Minibinder design against a Leptospira ribonuclease

The target was a ribonuclease from Leptospira, possibly a single domain of it.

Target sequence: MPEFVCFSFDEAGRGTLAGPVAIGCVSFSRKTLERIKAGEILKGLRDSKKIPEPKRLPLRQEILELATYWHVSFVSAKFIDKFNINQAIFYGINRALPKHLTKFRPSGLQYFLGTNTSKHPIGKKTKSKETSNGEDWQKPITHQGERKPFLFLDGNYKLKIQTPIGGYLSIPKGDDLVPSISAASILAKTYRDEYMERMDGKYPGYGFAKHKGYGTEEHREALRKLGISPIHRLSFCDFLRREGSEPSLFSN

Starting binder sequence: MRRRRSVTIVAAVDADSASAARLARELVRLIRRAVGTARIRLVGWTPEALRSSPGPVRLRFRVV

In silico complex, binder last:
């Protein structure tokens, strides 16, 4: 019976006028997944948008302790402008995968247990000795006998990934249907929200701490007064061009 | 009578058509592990022609 090494993904901030898109990645062992489904751990796990804000951070902490692997990738507004939002998400997924899986050996397991392999500093690192629920993915399970990751994706993506993978599932409403995707959504949402709160301090007056970069009327009014910031997605701010404003007003 | 929820899950695998057929049974197990108790049916795949070498194959599953 083949066993897949499974990694679940969701994004946050796809439609925002400012800030990065965040890609959450989570892997749980089979035993951990069984306990989640039995209601023993990670109670209340669902789509991050449907979880009351005070309950998200306790769930995040529990996810970080229980996951065999987790990662959060940020992809910048400049990348999104240069390419597009879909390419940014695919890039973030590719970067979130453990880079050594196609050459995996049993001794490499601890590289992937809760490690932060992202360039983003807000990811969490774990010690190599921390408990592993990831023994299920130590064995080769690929078409060619090599161990390759298998991806669980929220929505209807038609994925192009440069990293060798065994395959993927595109699961509509997966962030509420699949517990591991729900966990990825919480990581993506909560770490991105923290980033936008820091950006409120760095670029005051836009309201980033409140609206997290989404195109609320408050945010649009701030753009008319202050112009764009360095973290705004110029390609998403077309309304300024129609109103006679140029997105390049913010300089310095 | 309660309205049932139905979704179509698409699996994409790097396999030939014969390997994809064998993997369909494993994919049902994987979907059930991820989604929980549900009725899962393979409703089609592409490409349907036989190939001798690995390549992308897409399988569609209806999950109720």
């Amino acid at each position: 019976m083949p066993e897949f090494v499974c990694f679940s993904f969701d994004e946050a901030g796809r439609g925002t006028l400012a800030g990065p898109v965040a890609i959450g990645c989570v892997s749980f062992s089979r035993k951990t997944l069984e306990r989640i489904k039995a209601g023993e751990i990670l109670k209340g796990l669902r789509d991050s948008k449907k979880i009351p804000e005070p309950k998200r951070l306790p769930l995040r902490q529990e996810i970080l302790e229980l996951a065999t692997y987790w990662h959060v990738s940020f992809v910048s507004a400049k990348f999104i402008d240069k390419f597009n939002i879909n390419q940014a998400i695919f890039y973030g997924i590719n970067r979130a995968l453990p880079k050594h899986l196609t050459k995996f050996r049993p001794s490499g397991l601890q590289y992937f247990l809760g490690t932060n392999t992202s360039k983003h500093p807000i990811g969490k690192k774990t010690k190599s000795k921390e408990t592993s629920n990831g023994e299920d993915w130590q064995k080769p399970i690929t078409h060619q006998g090599e161990r390759k990751p298998f991806l669980f994706l929220d929505g209807n993506y038609k994925l192009k990934i440069q990293t060798p993978i065994g395959g993927y599932l595109s699961i509509p409403k997966g962030d509420d249907l699949v517990p591991s995707i729900s966990a990825a959504s919480i990581l993506a949402k909560t770490y991105r929200d923290e980033y936008m709160e820091r950006m409120d301090g760095k670029y005051p007056g836009y309201g980033f701490a409140k609206h997290k970069g989404y195109g609320t009327e408050e945010h649009r009014e701030a753009l008319r007064k202050l112009g764009i910031s360095p973290i705004h997605r110029l390609s998403f701010c077309d309304f300024l061009r129609r109103e006679g404003s140029e997105p390049s007003l913010f300089s310095n | 009578m309660r309205r049932r929820r139905s979704v179509t899950i698409v699996a994409a695998v790097d396999a030939d058509s014969a390997s994809a057929a064998r993997l369909a049974r494993e994919l049902v197990r994987l979907i059930r592990r991820a989604v929980g108790t549900a009725r899962i049916r393979l409703v089609g795949w592409t490409p349907e022609a036989l190939r001798s070498s690995p390549g992308p194959v897409r399988l569609r599953f209806r999950v109720v």

All structures and binding outcomes were computed rather than measured.

Trial 1. The starting binder received three mutations: E to G at position 26, L to N at position 27 and V to F at position 35. The original residues touched target P2, F150 and L177, respectively. Predicted binding was far weaker, and the starting design remained the baseline. No reliable pose emerged, so contacts could not explain the loss.

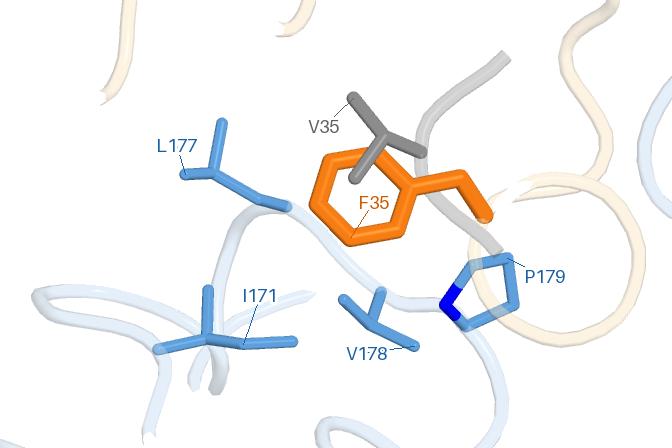
V to F at binder position 35, with the old side chain gray, the new one orange and target I171, L177, V178 and P179 blue. Each close-up shows one of several predicted models, with close polar atoms joined by dashes; only those that persist from model to model count as bonds in the text.

Trial 2. The binder's first strand took I to V at position 9 and D to E at position 14. I9 lay against target L169 and I171, while D14 grazed target G166. The design ranked higher and became the baseline. V9 kept both partners, E14 brushed target I161 and G166, and binder V7 gained target L177. The smaller valine may have eased packing, although neither mutation was tested alone.

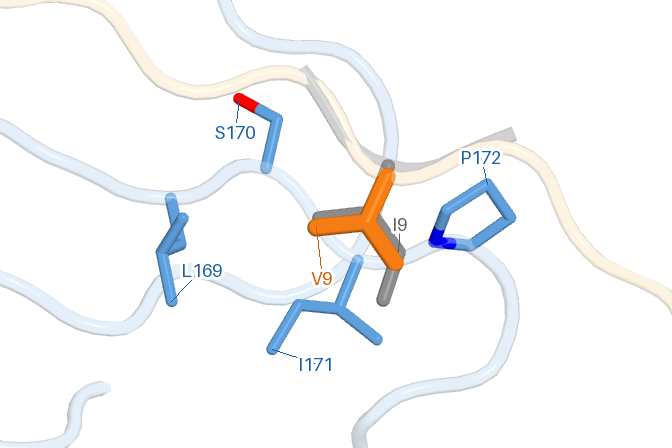
I to V at binder position 9, beside target L169 and I171.

Trial 3. R to D at position 33 reversed a charge on the binder's helix, where the arginine had touched target L33 and the likewise positive target R30. The mutation was predicted to improve binding and was kept. D33 formed a salt bridge with target R30, suggesting that attraction had replaced repulsion. Elsewhere, binder L30 gained target C6 and binder V13 lost its packing against target F150.

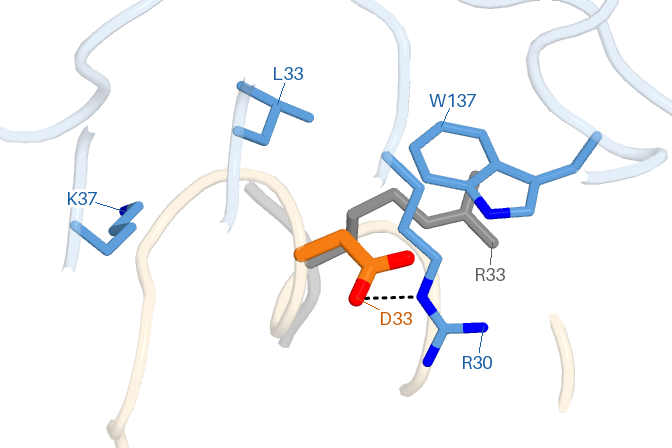
R to D at binder position 33, with target R30, L33 and K37.

Trial 4. A to L at position 12 accompanied A to V at position 34. Binder A12 touched target I161 and Y168, sharing a backbone hydrogen bond with the latter, and binder A34 rested on target F152. The modelled interaction became much weaker, and both mutations were dropped. V34 reached target C6 as well as F152, but the pose shifted and the strand lost its backbone bonds to target Y168 and S170. Added bulk at either site may have displaced the binder.

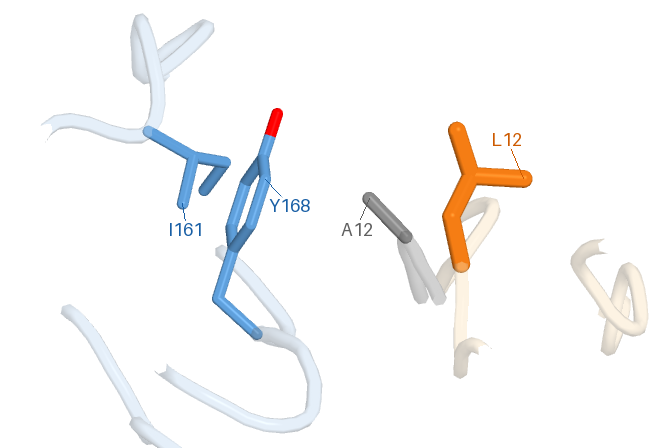
A to L at binder position 12, with target I161 and Y168.

Trial 5. A to L at position 12 was then made alone, replacing the alanine that met target I161 and Y168. This design ranked far lower and was discarded. L12 preserved those contacts, and binder E14 gained a backbone bond to target G166. However, the hydrogen bonds from binder V10 to target S170 and from binder R58 to target Y168 disappeared. Leucine apparently fitted locally at the expense of pairing farther along the strand.

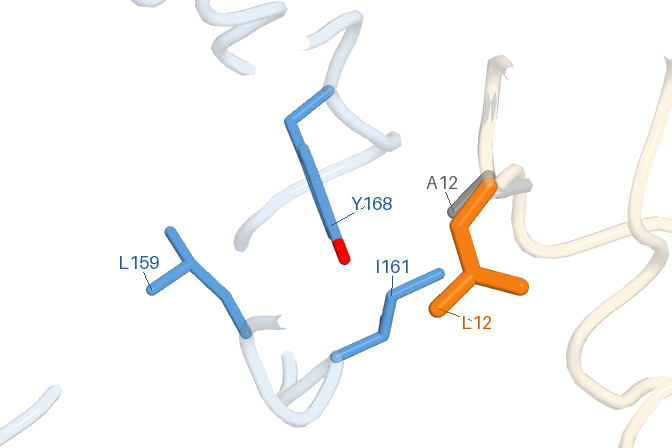
A to L at binder position 12, near target L159, I161 and Y168.

Trial 6. L to I at position 30 altered a binder helix residue that sat against target F4, C6 and F150. Predicted binding was stronger, and I30 entered the baseline. It contacted target C6, F150 and F152, while binder E26 gained a hydrogen bond to the backbone of target F4. Isoleucine branches nearer the backbone than leucine does, a shape that probably suited this aromatic patch better.

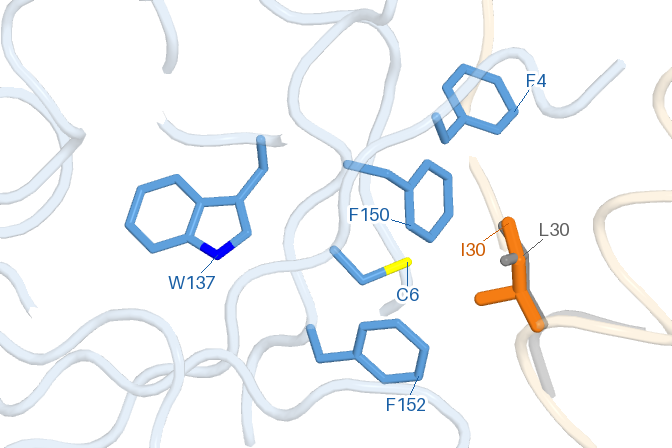
L to I at binder position 30, among target F4, C6, F150 and F152.

Trial 7. The mutations were V to L at position 9, V to Y at position 13 and D to V at position 33. Binder V9 touched target L169 and I171, V13 made only glancing contacts, and D33 paired with target R30. Together they were predicted to impair binding severely, and none was kept. L9 retained its partners, Y13 met target F4 and G166, and V33 met target L33. Loss of the salt bridge and of the backbone bond to target S170 probably outweighed the new packing.

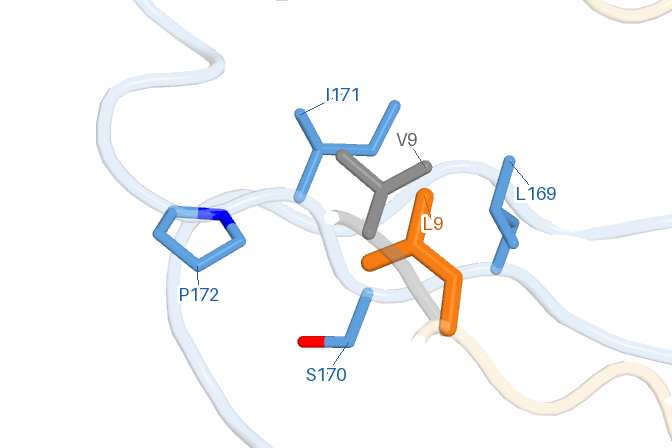
V to L at binder position 9, with target L169, S170 and I171.

Trial 8. This trial combined E to V at position 26, D to E at position 33 and R to W at position 58. Binder E26 lay along target P2, E3 and F4, hydrogen bonding to the backbone of the last two; D33 paired with target R30, and R58 touched target K158. The design ranked far lower, leaving the baseline unchanged. V26 touched target M1, W58 skimmed target Y168, and E33 made a backbone hydrogen bond with target K37 but no salt bridge. Lost polar contacts plausibly contributed, and negative charge alone did not preserve the bridge in this combination.

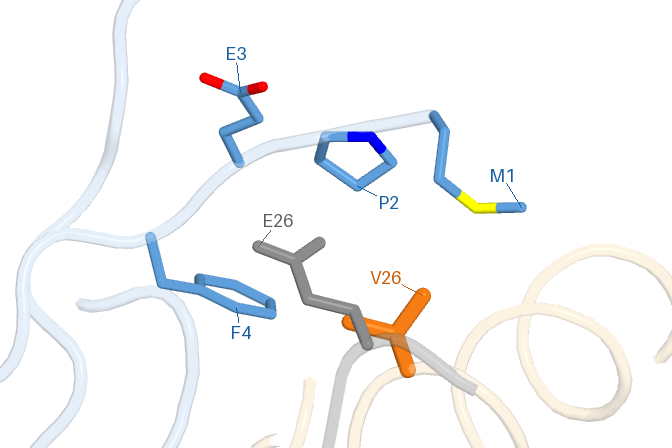
E to V at binder position 26, beside target M1, P2, E3 and F4.

Trial 9. I to V at position 31 shortened a binder helix side chain resting on target L169. The modelled interaction weakened sharply, so isoleucine stayed. V31 still reached L169, but the pose moved, both backbone bonds to target Y168 and S170 broke, and binder V9 left target I171. The extra carbon of isoleucine may have held the binder where its strand could pair.

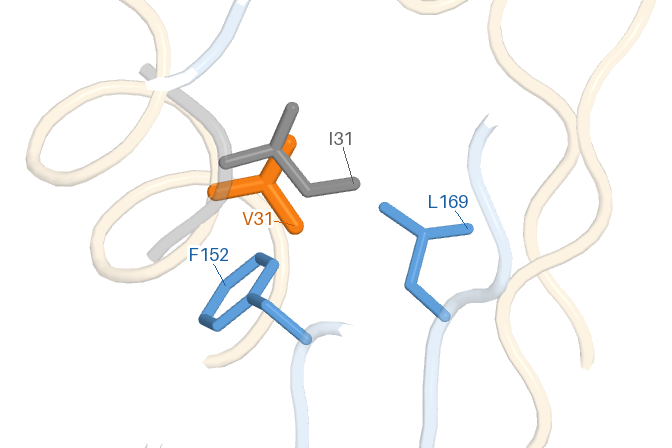
I to V at binder position 31, with target F152 and L169.

Trial 10. R to Y at position 5 removed a positive charge from a binder loop close to the positive target K173. It was predicted to diminish binding greatly and was not retained. Y5 settled against target L177, but the binder shifted and lost its backbone bonds to target Y168 and S170. The new contact may have drawn the strand out of alignment, costing more than any relief from repulsion gained.

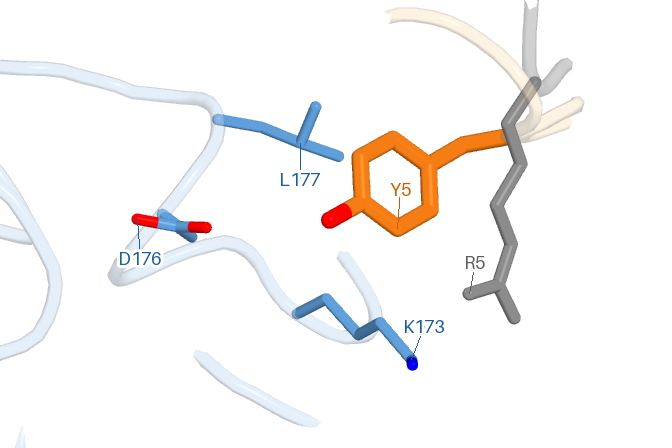
R to Y at binder position 5, near target K173, D176 and L177.

Trial 11. V to A at position 13 came with E to K at position 26 and D to S at position 33. Binder V13 had only light contacts, E26 engaged target P2 through F4, and D33 bridged to target R30. Predicted binding was much weaker, and the baseline stood. A13 remained peripheral, K26 touched target F4 and bonded to the backbone of target P2, and S33 made a backbone bond with target K37. The likely costs included two lost salt bridges, one at position 33 and one between binder R22 and target E3.

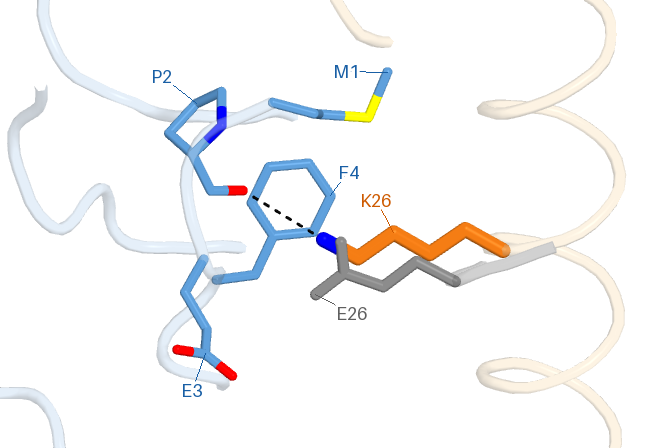
E to K at binder position 26, with target P2, E3 and F4.

Trial 12. A to L at position 12 was paired with R to P at position 51. Binder A12 was bonded to the backbone of target Y168, whereas R51, in a loop, had no lasting target contact. The pair ranked far lower and was dropped. P51 made no stable contact either, and L12 merely brushed target I165 and G166. Binder V10 now bonded to target Y168 instead of S170, suggesting that the strand had slipped by two residues.

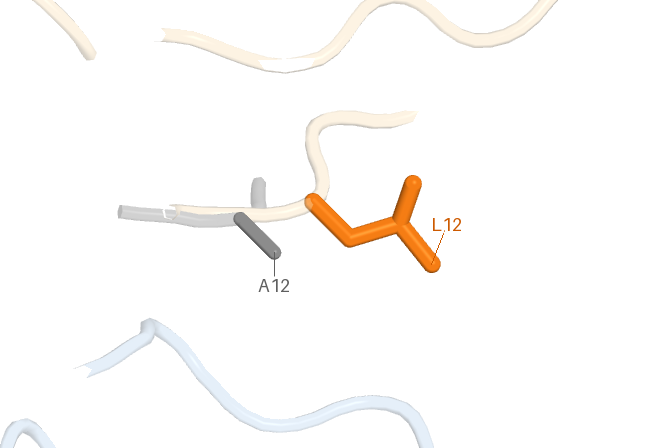
A to L at binder position 12, with the old binder laid onto the new pose and no target residue close enough to draw.

Trial 13. The binder took E to M at position 14, L to K at position 23 and V to L at position 63. E14 grazed target I161 and G166, L23 touched target F4, and V63 had no consistent partner. The set was predicted to boost binding and became the baseline. K23 formed a salt bridge with target E3, and binder L27 gained target F4, although binder V35 lost target L177. Contacts at positions 14 and 63 were unchanged. The bridge offered a plausible explanation, but no mutation was isolated.

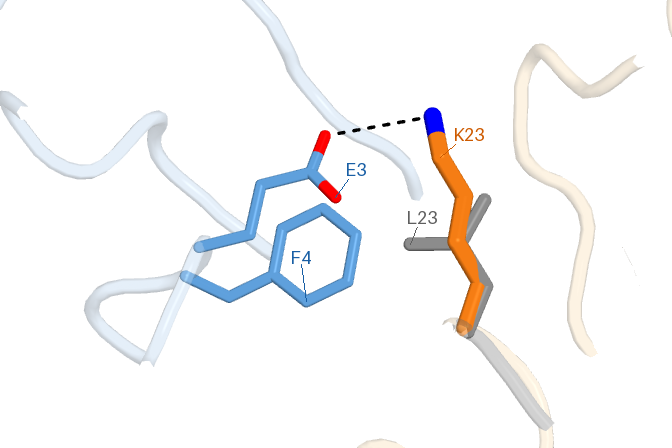
L to K at binder position 23, beside target E3 and F4.

Trial 14. M to L at position 1 joined A to L at position 12 and A to T at position 34. Binder M1 had no stable contact, A12 met target I161 and Y168, and A34 met target F152. The modelled interaction became weaker, and the set was discarded. The new residues kept the same contacts, and binder A11 and K23 gained packing, but the backbone bond from binder V10 to target S170 was lost, as was the bond from binder R32 to target K37. Disturbed strand pairing, seen with L12 alone, probably contributed.

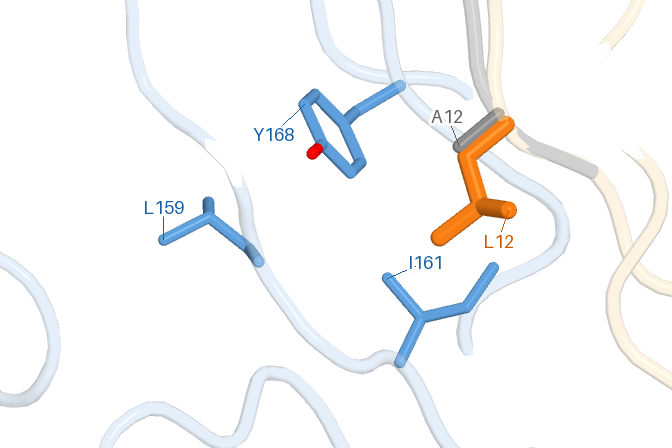
A to L at binder position 12, alongside target L159, I161 and Y168.

Trial 15. V to T at position 10 introduced a hydroxyl where the binder's backbone bonded to that of target S170. Predicted binding was essentially unchanged, and the baseline kept valine. T10 made the same bond, as might be expected when a side chain of similar shape is placed on an interacting backbone.

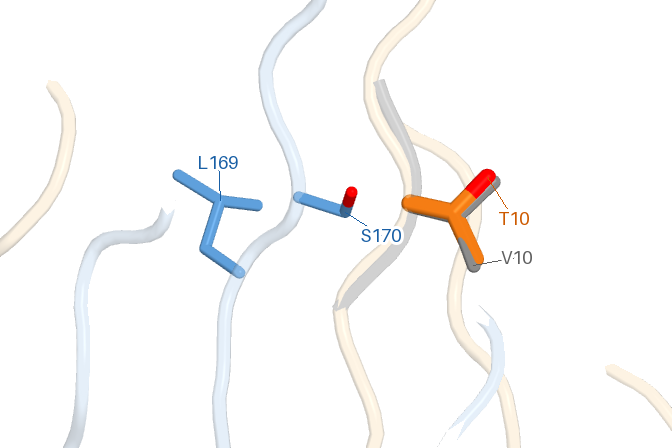
V to T at binder position 10, with target L169 and S170.

Trial 16. The mutations were L to F at position 27, D to A at position 33 and R to F at position 58. Binder L27 contacted target F4 and F150, D33 paired with target R30, and R58 lay against target K158. The design ranked far lower and was set aside. Alanine could not supply the salt bridge, but without a dependable pose the cause remained unresolved.

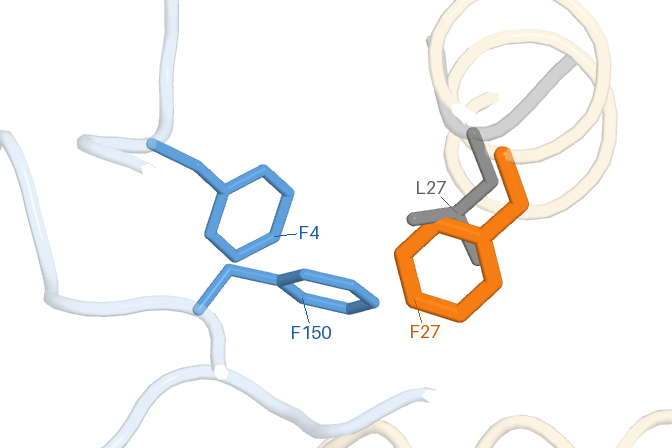
L to F at binder position 27, near target F4 and F150.

Trial 17. A to L at position 12 was combined with K to T at position 23. Binder A12 touched target I161 and Y168, and K23 bridged to target E3. Predicted binding was weaker, and neither mutation was kept. L12 held the alanine's contacts, while T23 hydrogen bonded to target E3 and touched target F4. These probably failed to compensate for losing both salt bridges to E3 and the backbone bond to target S170.

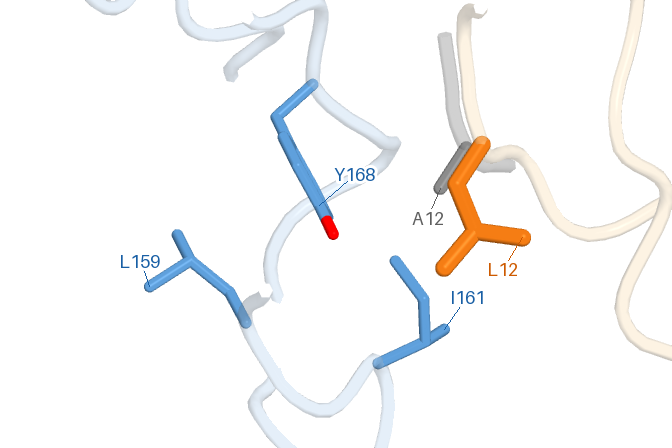
A to L at binder position 12, next to target L159, I161 and Y168.

The best design was that of trial 13, which ranked far higher than the start and had a confidently predicted interface. It differed from the starting binder in carrying V9, M14, K23, I30, D33 and L63.

Final binder sequence: MRRRRSVTVVAAVMADSASAARKARELVRIIRDAVGTARIRLVGWTPEALRSSPGPVRLRFRLV

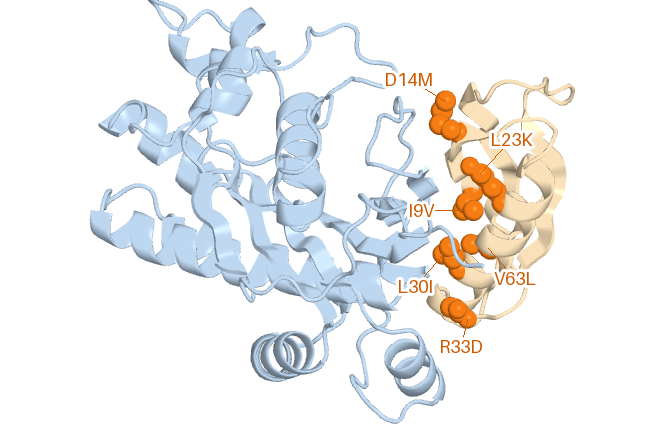
The final complex, with the target pale blue, the binder pale orange and side chains that differ from the start as orange spheres.

The predictions favored a binder whose first strand paired, through the backbone at positions 10 and 12, with target S170 and Y168. Valine at position 9 covered target L169 and I171, position 10 accepted valine or threonine, and position 12 favored the small alanine. On the binder's helix, L27, I30, I31 and A34 supplied an aliphatic face for target F4, C6, F150, F152 and L169, with isoleucine preferred to leucine at 30 and to valine at 31. Polar contacts flanked that face: binder D33 paired with target R30, binder R22 and K23 paired with target E3, and binder E26 bonded to the target's backbone.

The predictions argued against arginine at binder position 33, tyrosine at 5 and leucine at 12, and every combination that replaced E26 or D33 ranked far lower. Above all, new hydrophobic contacts never made up for lost strand pairing.